Q: The target is a type II toxin-antitoxin system RelE/ParE family toxin from Flavobacteriaceae.

Target sequence: MKNLVFTQEALFDVEEIVFWYENQRLGLSFDFELCLEAQLEYLLKNPNSFQLKYKNVKIIFLKRFPYGLHYIVEKNQIYVIGVFHTSKSPKNWNERIKSSK

Starting nanobody, numbered sequentially: DVQLVESGGGLVQAGGSLRVSCAASGRIGDSYAMGWFRQAPGKEREFVAAIETKYGIQYYADSVKGRFTISRDSAKNTVYLQMNSLKPEDTAVYYCAARDPSSIARIYRSEGYEYWGQGTQVTVSS

Predicted complex (target, then binder):
């Protein structure tokens, strides 16, 4: 089974999202983290079952929340390189690839 | 009731390797994380790496990515930090820490860690 690794930039993405939902309504950030964990479990079990792909990056989407998990699958590792709102442009995605190498 | 005991620190030349370990002597929780922070003289304590127990997810600070590897022996409640390609700026006291529950959003924040080891000195000479 492959190891799953969060890059530091992806961690910052998650922290920013959680802080945003904490300011919106009590309990939303907790719900977001549960949905994120569910998709991470799915990703670990199905690393090549993605919804979108660009370059070597695969994307799966969270349920209930408009965010995608952007990840790279390598021989022994899966790298989550970003957690982006579905409205973010591909330019932002490409910038993340450069900094995640 | 939980005690974290580090071992494996020492003096090493730049470019060298060291492995530090941290054993937990009690029950932390069902879904927790263990990891490493470090503090150099005159600097604030900073996150290094962590691993959480439910899915085995690994987290690294950018400053150590590609050089350090965290791993866990679940049977012994022990985490290891393999440090390769060491640089003088890696010189610090390395603290083992654990938090329950684990949290992706807060994994790198020291405030959330309830259990701490005594620290082990790592010195990298040039």
């Amino acid at each position: 089974m492959k190891n799953l690794v969060f890059t530091q930039e992806a961690l910052f993405d998650v922290e920013e999202i959680v802080f945003w939902y904490e300011n919106q309504r009590l309990g939303l950030s907790f719900d977001f983290e549960l949905c994120l964990e569910a998709q991470l479990e799915y990703l670990l079990k199905n690393p090549n079952s993605f919804q979108l792909k660009y370059k070597n990056v695969k994307i799966i989407f969270l349920k209930r929340f408009p965010y995608g998990l952007h990840y790279i699958v390598e021989k022994n590792q899966i790298y989550v390189i970003g957690v982006f709102h579905t409205s973010k442009s591909p330019k932002n995605w490409n910038e993340r690839i450069k900094s995640s190498k | 009731d939980v005690q974290l005991v580090e071992s494996g620190g020492g003096l090493v030349q730049a470019g060298g390797s060291l492995r530090v370990s941290c054993a937990a002597s009690g029950r932390i929780g069902d879904s927790y994380a263990m990891g490493w922070f470090r503090q150099a003289p005159g600097k604030e304590r900073e996150f290094v790496a962590a691993i959480e127990t439910k899915y085995g997810i690994q987290y690294y600070a950018d400053s150590v990515k590609g050089r350090f590897t965290i791993s866990r022996d679940s049977a012994k409640n022990t985490v290891y930090l393999q440090m390769n390609s060491l640089k003088p700026e890696d010189t610090a006291v390395y603290y083992c820490a654990a938090r329950d529950p684990s949290s992706i959003a807060r994994i790198y924040r020291s405030e959330g860690y309830e259990y701490w080891g005594q620290g082990t000195q790592v010195t990298v000479s040039s």

A: All structures and binding changes here are computational predictions, not observations.

Q: The binder's S110, in CDR3, has no steady target contact. For binding, is S110V an upgrade or a downgrade?

A: Neither; a sideways move is predicted. Valine finds no steady partner either. The starting design remains the template, the best so far, on which each variant is built.

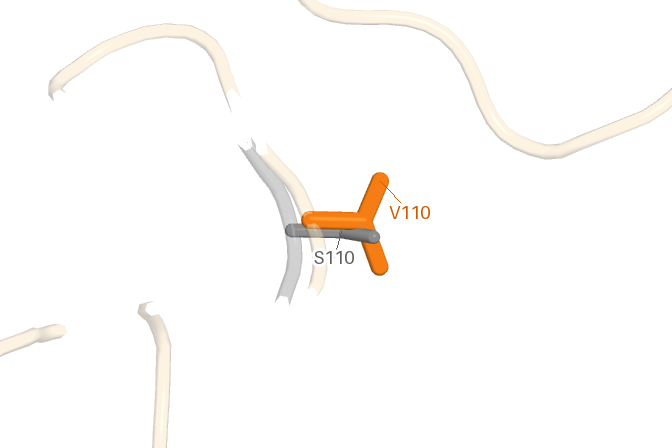
S110V, with the old side chain gray and the new orange; target residues, blue in close-ups, are too distant to appear. Dashes in these pictures mark polar contacts in a single prediction; some don't hold up in repeat predictions, and the text doesn't count them.

Q: Binder Y55 touches target E41 and L44, Y59 touches target F6 and L11, A105 target V14 and V18, and I107 target L11. Would Y55K+Y59Q+A105L+I107G help or hurt?

A: Hurt badly, the model predicts, and no reliable binding pose emerges. Lost hydrophobic packing is a plausible cause, though no one substitution can be blamed.

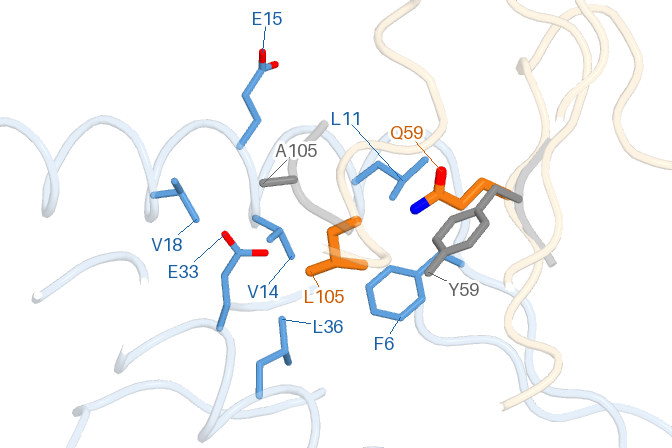
A105L and Y59Q, overlaid on the template's pose near target F6, L11, V14 and V18.

Q: I104, in CDR3, rests against target F6, V14 and L36. Would the binder bind better or worse after I104T?

A: Far worse, by prediction, with no convincing complex. Threonine is smaller and polar, so it probably underfills this greasy patch and buries an unpaired hydroxyl.

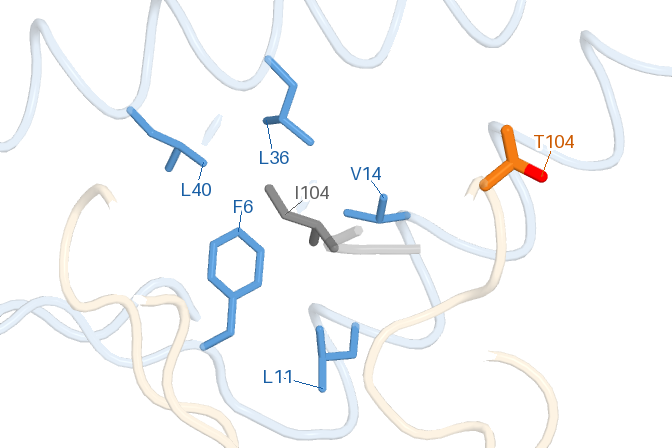
I104T, overlaid on the template's pose near target F6, V14 and L36.

Q: Also in CDR3, R106 forms salt bridges with target E22 and E33, and R109 with target E15. Binder Y108 touches target L11 and F12 and hydrogen-bonds to E15. Would I104L+R106I+Y108Q+R109T make the binder better?

A: Probably not; predicted binding is far worse, and the binder cannot be placed with confidence. Removing both arginines from an acidic surface may contribute, but their effect is not isolated.

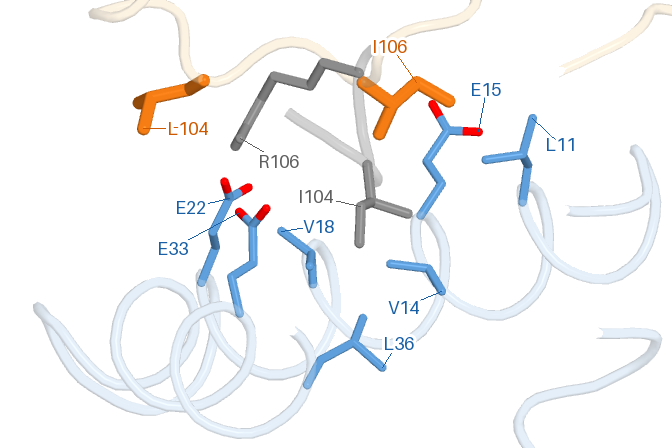
I104L and R106I, overlaid on the template's pose near target V14, E22, E33 and L36.

Q: Binder A105 sits against target V14 and V18. Is A105Q likely to make the binder stickier?

A: No, it is predicted to be much less sticky. Glutamine keeps only target V18. Binder I104 gains a backbone hydrogen bond to target E33, but binder I57 loses target F6 and R106 loses target E22. A long polar side chain probably fits poorly against these valines and shifts the interface.

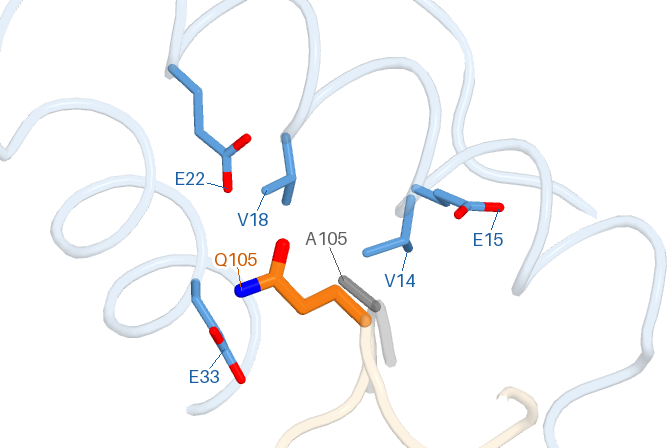
A105Q beside target V14, V18, E22 and E33.

Q: Binder R109 pairs with target E15. Is R109K an upgrade or a downgrade?

A: Neither; computed binding is similar, and the template stays. Lysine keeps the salt bridge, suggesting that either positive side chain serves.

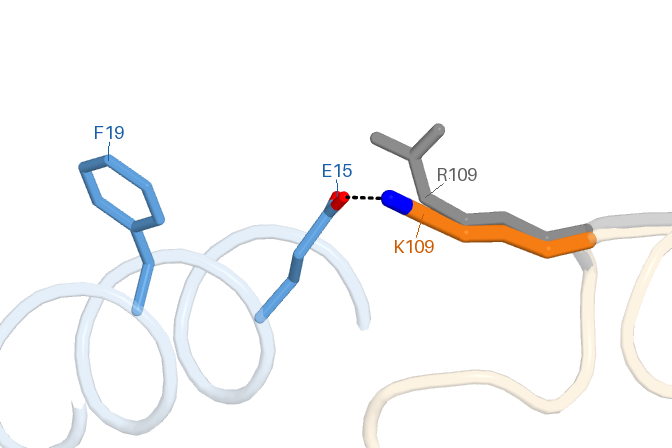
R109K beside target E15 and F19.

Q: In CDR2, Y55 touches target E41 and L44, while Q58 touches target V5 and pairs backbones with L4 and F6. In CDR3, S103 grazes target E33, and R106 bridges to target E22 and E33. Would Y55L+Q58E+S103R+R106G help or hurt?

A: Help, according to the prediction, and this becomes the template. Binder L55 adds target L40, and E58 preserves the backbone pairing. Binder R103 forms a salt bridge with target E33, and G106 a backbone hydrogen bond to target E15. Meanwhile, binder A105 loses target V14, and Y108 its hydrogen bond to target E15. The new arginine may take over from the old while leucine extends the packing, but the credit cannot be divided.

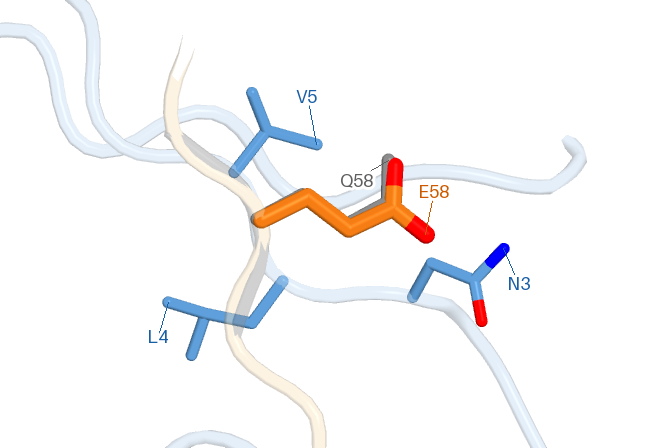
Q58E beside target N3, L4 and V5.

Q: K54, in CDR2, has no lasting target contact. Would the binder bind better or worse after K54L?

A: Far worse, in the model. Leucine makes no steady contact, and binder L55 loses target L44. The contacts hardly explain so large a drop, though lysine's charge may suit the nearby target E37.

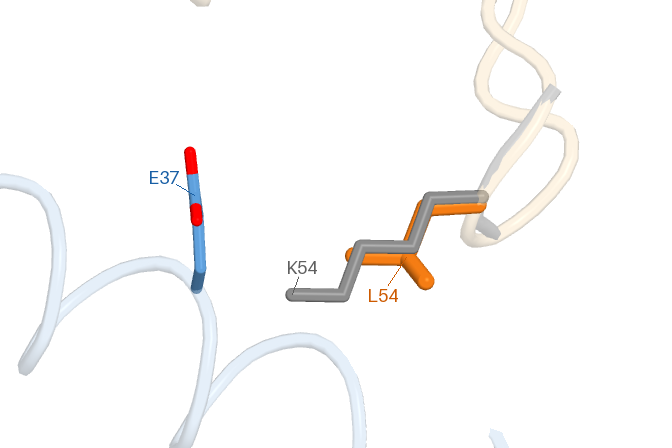
K54L beside target E37.

Q: Binder L55 touches target L40, E41 and L44, and E58 pairs with the target's strand. Binder S102 brushes target E37, and G106 hydrogen-bonds to target E15. Would L55W+E58L+S102P+G106D make the binder better?

A: Probably not; predicted binding looks unchanged, so the template stays. Binder W55 trades target L40 for E37, and L58 adds target N3 while keeping the backbone pairing. Binder P102 and D106 lack steady contacts. Binder R103 gains a bridge to target E22 and packing against E33, while binder I104 loses target L36. Gains and losses may cancel.

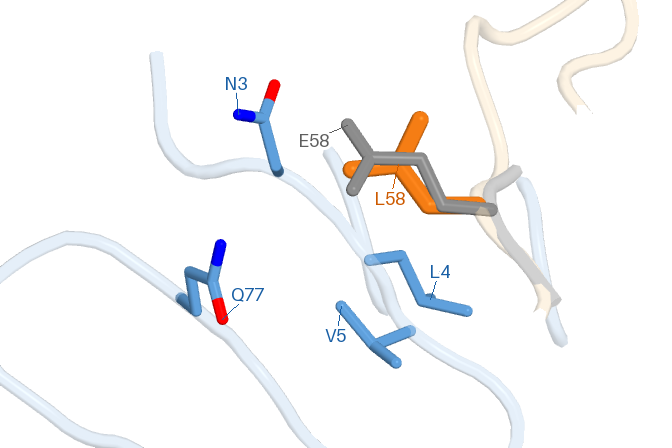
E58L beside target N3, L4, V5 and Q77.

Q: Binder I57 touches target L4 and F6. Binder G106, Y108 and R109 all engage target E15, with Y108 also against target L11 and F12. Is I57L+G106T+Y108F+R109Q likely to make the binder stickier?

A: No, it is expected to be less sticky. Binder L57 loses target F6, T106 has no steady partner, and F108 loses target E15. Binder Q109 holds that glutamate by a hydrogen bond in place of a salt bridge. Although binder R103 gains target E22, thinner contact in both loops may outweigh that.

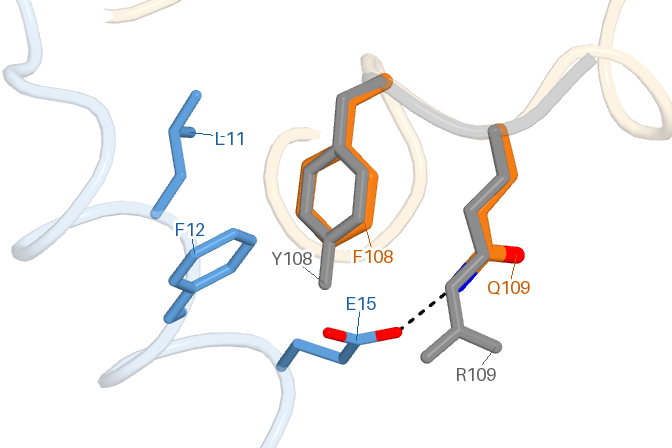
Y108F and R109Q beside target L11, F12 and E15.

Q: Binder I104 touches target F6, V14 and L36, with binder I57, Y108 and R109 starting as before. Is I57L+I104M+Y108F+R109Q an upgrade or a downgrade?

A: A predicted downgrade. Methionine keeps isoleucine's partners and adds a backbone hydrogen bond to target E33. However, binder L57 retains only target L4, F108 only target L11, and Q109 nothing steady. The substitutions shared with the previous variant are plausible causes, though none is isolated.

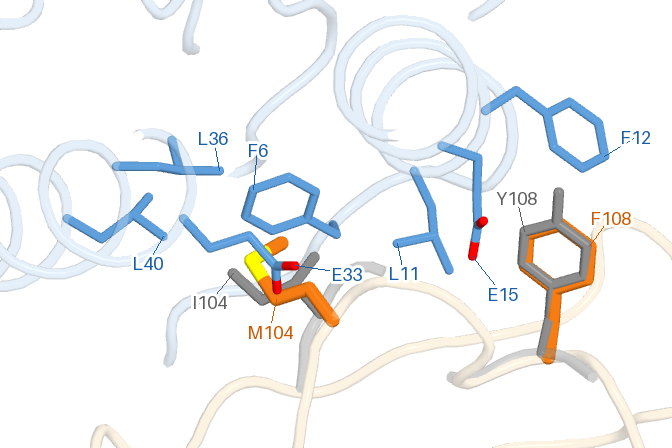
I104M and Y108F beside target F6, L11, F12, E33 and L36.

Q: In the template, I104 covers its hydrophobic patch, Y108 and R109 meet the target helix around E15, and S110 has no steady partner. Would I104P+Y108N+R109K+S110V help or hurt?

A: Hurt greatly, by prediction, leaving no trustworthy pose. R109K and S110V are each neutral on the starting design, so suspicion falls on the others, especially proline, which could distort the loop.

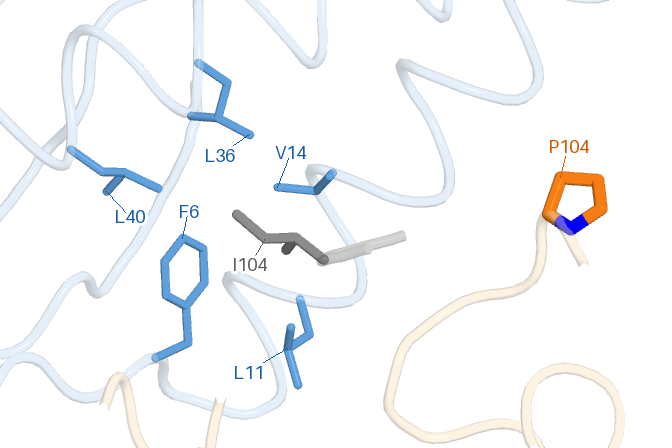
I104P, overlaid on the template's pose near target F6, V14 and L36.

Q: Y59, in CDR2, lies against target F6 and L11. Would the binder bind better or worse after Y59L?

A: Far worse, as modelled. Leucine keeps both partners, but binder I104 loses target V14 and L36. The aromatic ring may help seat CDR3 on the target.

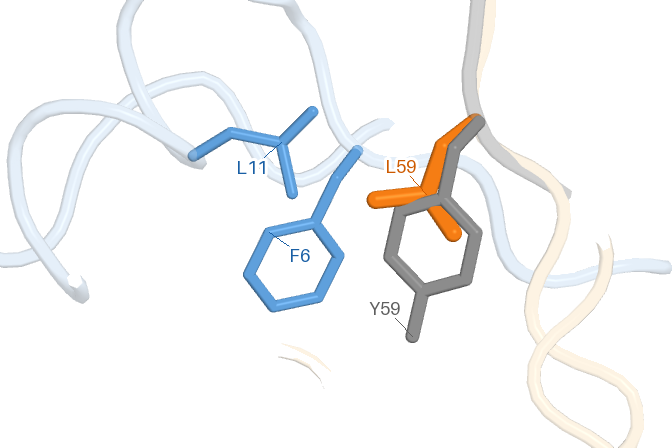
Y59L beside target F6 and L11.

Q: Binder Y108 touches target L11, F12 and E15. Would Y108D make the binder better?

A: Probably, yes; predicted binding improves, and this becomes the template. Aspartate keeps target L11, loses F12 and sits near the like-charged E15. Binder R109 loses its salt bridge, while R103 gains packing against target E33. These mostly unfavorable-looking changes do not explain the improvement.

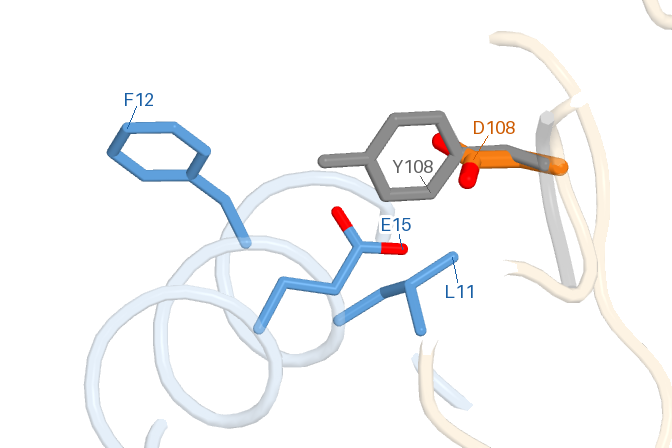
Y108D beside target L11, F12 and E15.

Q: Binder E52 and S110 lack steady contacts, L55 touches target L40, E41 and L44, and binder E58 pairs with the target's strand. Is E52T+L55Y+E58Q+S110A likely to make the binder stickier?

A: No, it is predicted to be far less sticky, with no dependable pose. Two substitutions restore starting residues, and position 110 tolerates valine in the starting design. Binder E52 might therefore support the loop's shape, though the reversions could also matter.

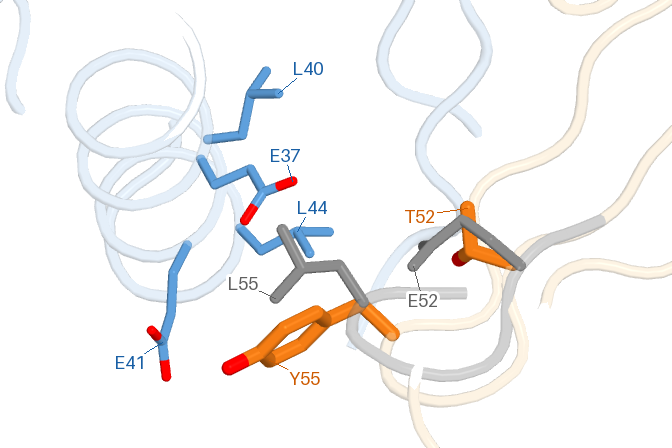
L55Y and E52T, overlaid on the template's pose near target E37, L40, E41 and L44.

Q: G112, in CDR3, makes no stable target contact. Is G112A an upgrade or a downgrade?

A: Neither, by prediction, so the template stays. Alanine also lacks a partner, and binder R103 loses its packing against target E33 at no evident cost.

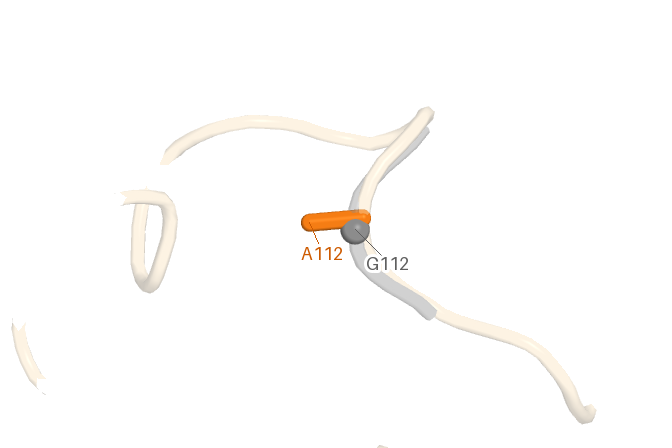
G112A, with no target residue near enough to draw.

Q: Binder I104 now touches target V14 and L36. Would I104T help or hurt on this template?

A: Hurt severely, the model predicts, and again no credible complex forms. The same result on two templates suggests that this site needs hydrophobic bulk.

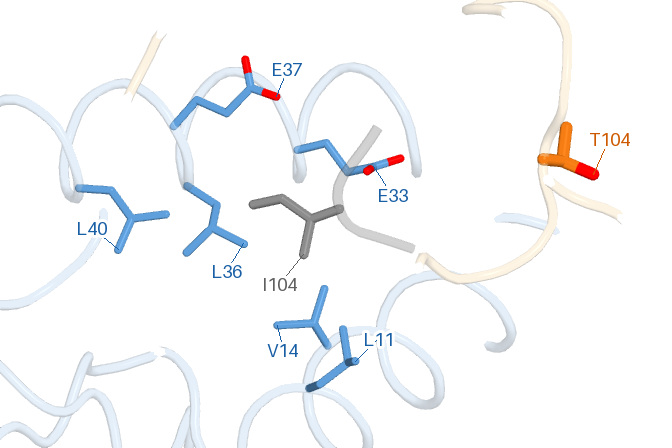
I104T, overlaid on the template's pose near target V14, L36 and L40.

Q: Which design is best overall?

A: The one carrying Y55L+Q58E+S103R+R106G+Y108D. It is predicted to bind better than the start, with a confidently modelled interface.

Final sequence: DVQLVESGGGLVQAGGSLRVSCAASGRIGDSYAMGWFRQAPGKEREFVAAIETKLGIEYYADSVKGRFTISRDSAKNTVYLQMNSLKPEDTAVYYCAARDPSRIAGIDRSEGYEYWGQGTQVTVSS

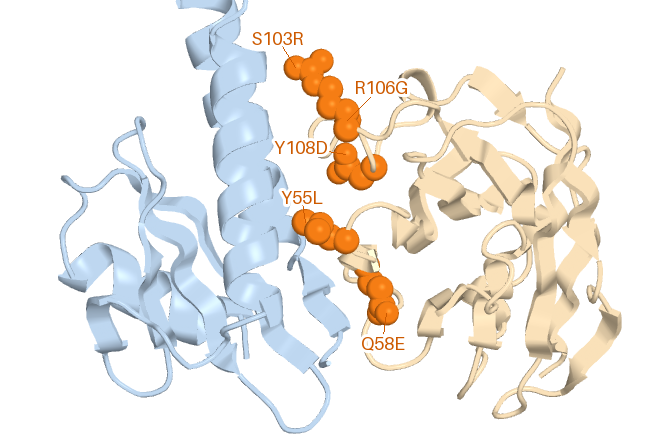
The final complex, with the target pale blue, the binder pale orange and the substituted side chains as orange spheres.

Q: What does this target want from a binder?

A: The predictions favor a hydrophobic center with positive charges at its edge. In CDR2, position 58 pairs backbones with target L4 and F6, whether it is glutamine, glutamate or leucine. Flanking it, binder I57 and an aromatic Y59 cover target L4, F6 and L11, while a hydrophobic residue at 55 meets target L44. In CDR3, they favor I104 against target V14 and L36, a small A105 against target V18, and I107 against target L11.

At the edge, binder R103 bridges to target E22 and E33 in the final model, and binder K54 to target E37. Aspartate is favored over tyrosine at binder position 108, for unclear reasons.

The predictions argue most clearly against the binder substitutions I104T, A105Q, Y59L and K54L: avoid putting polar side chains into the center, removing its aromatic ring, or giving up the lysine beside the target's acidic helix.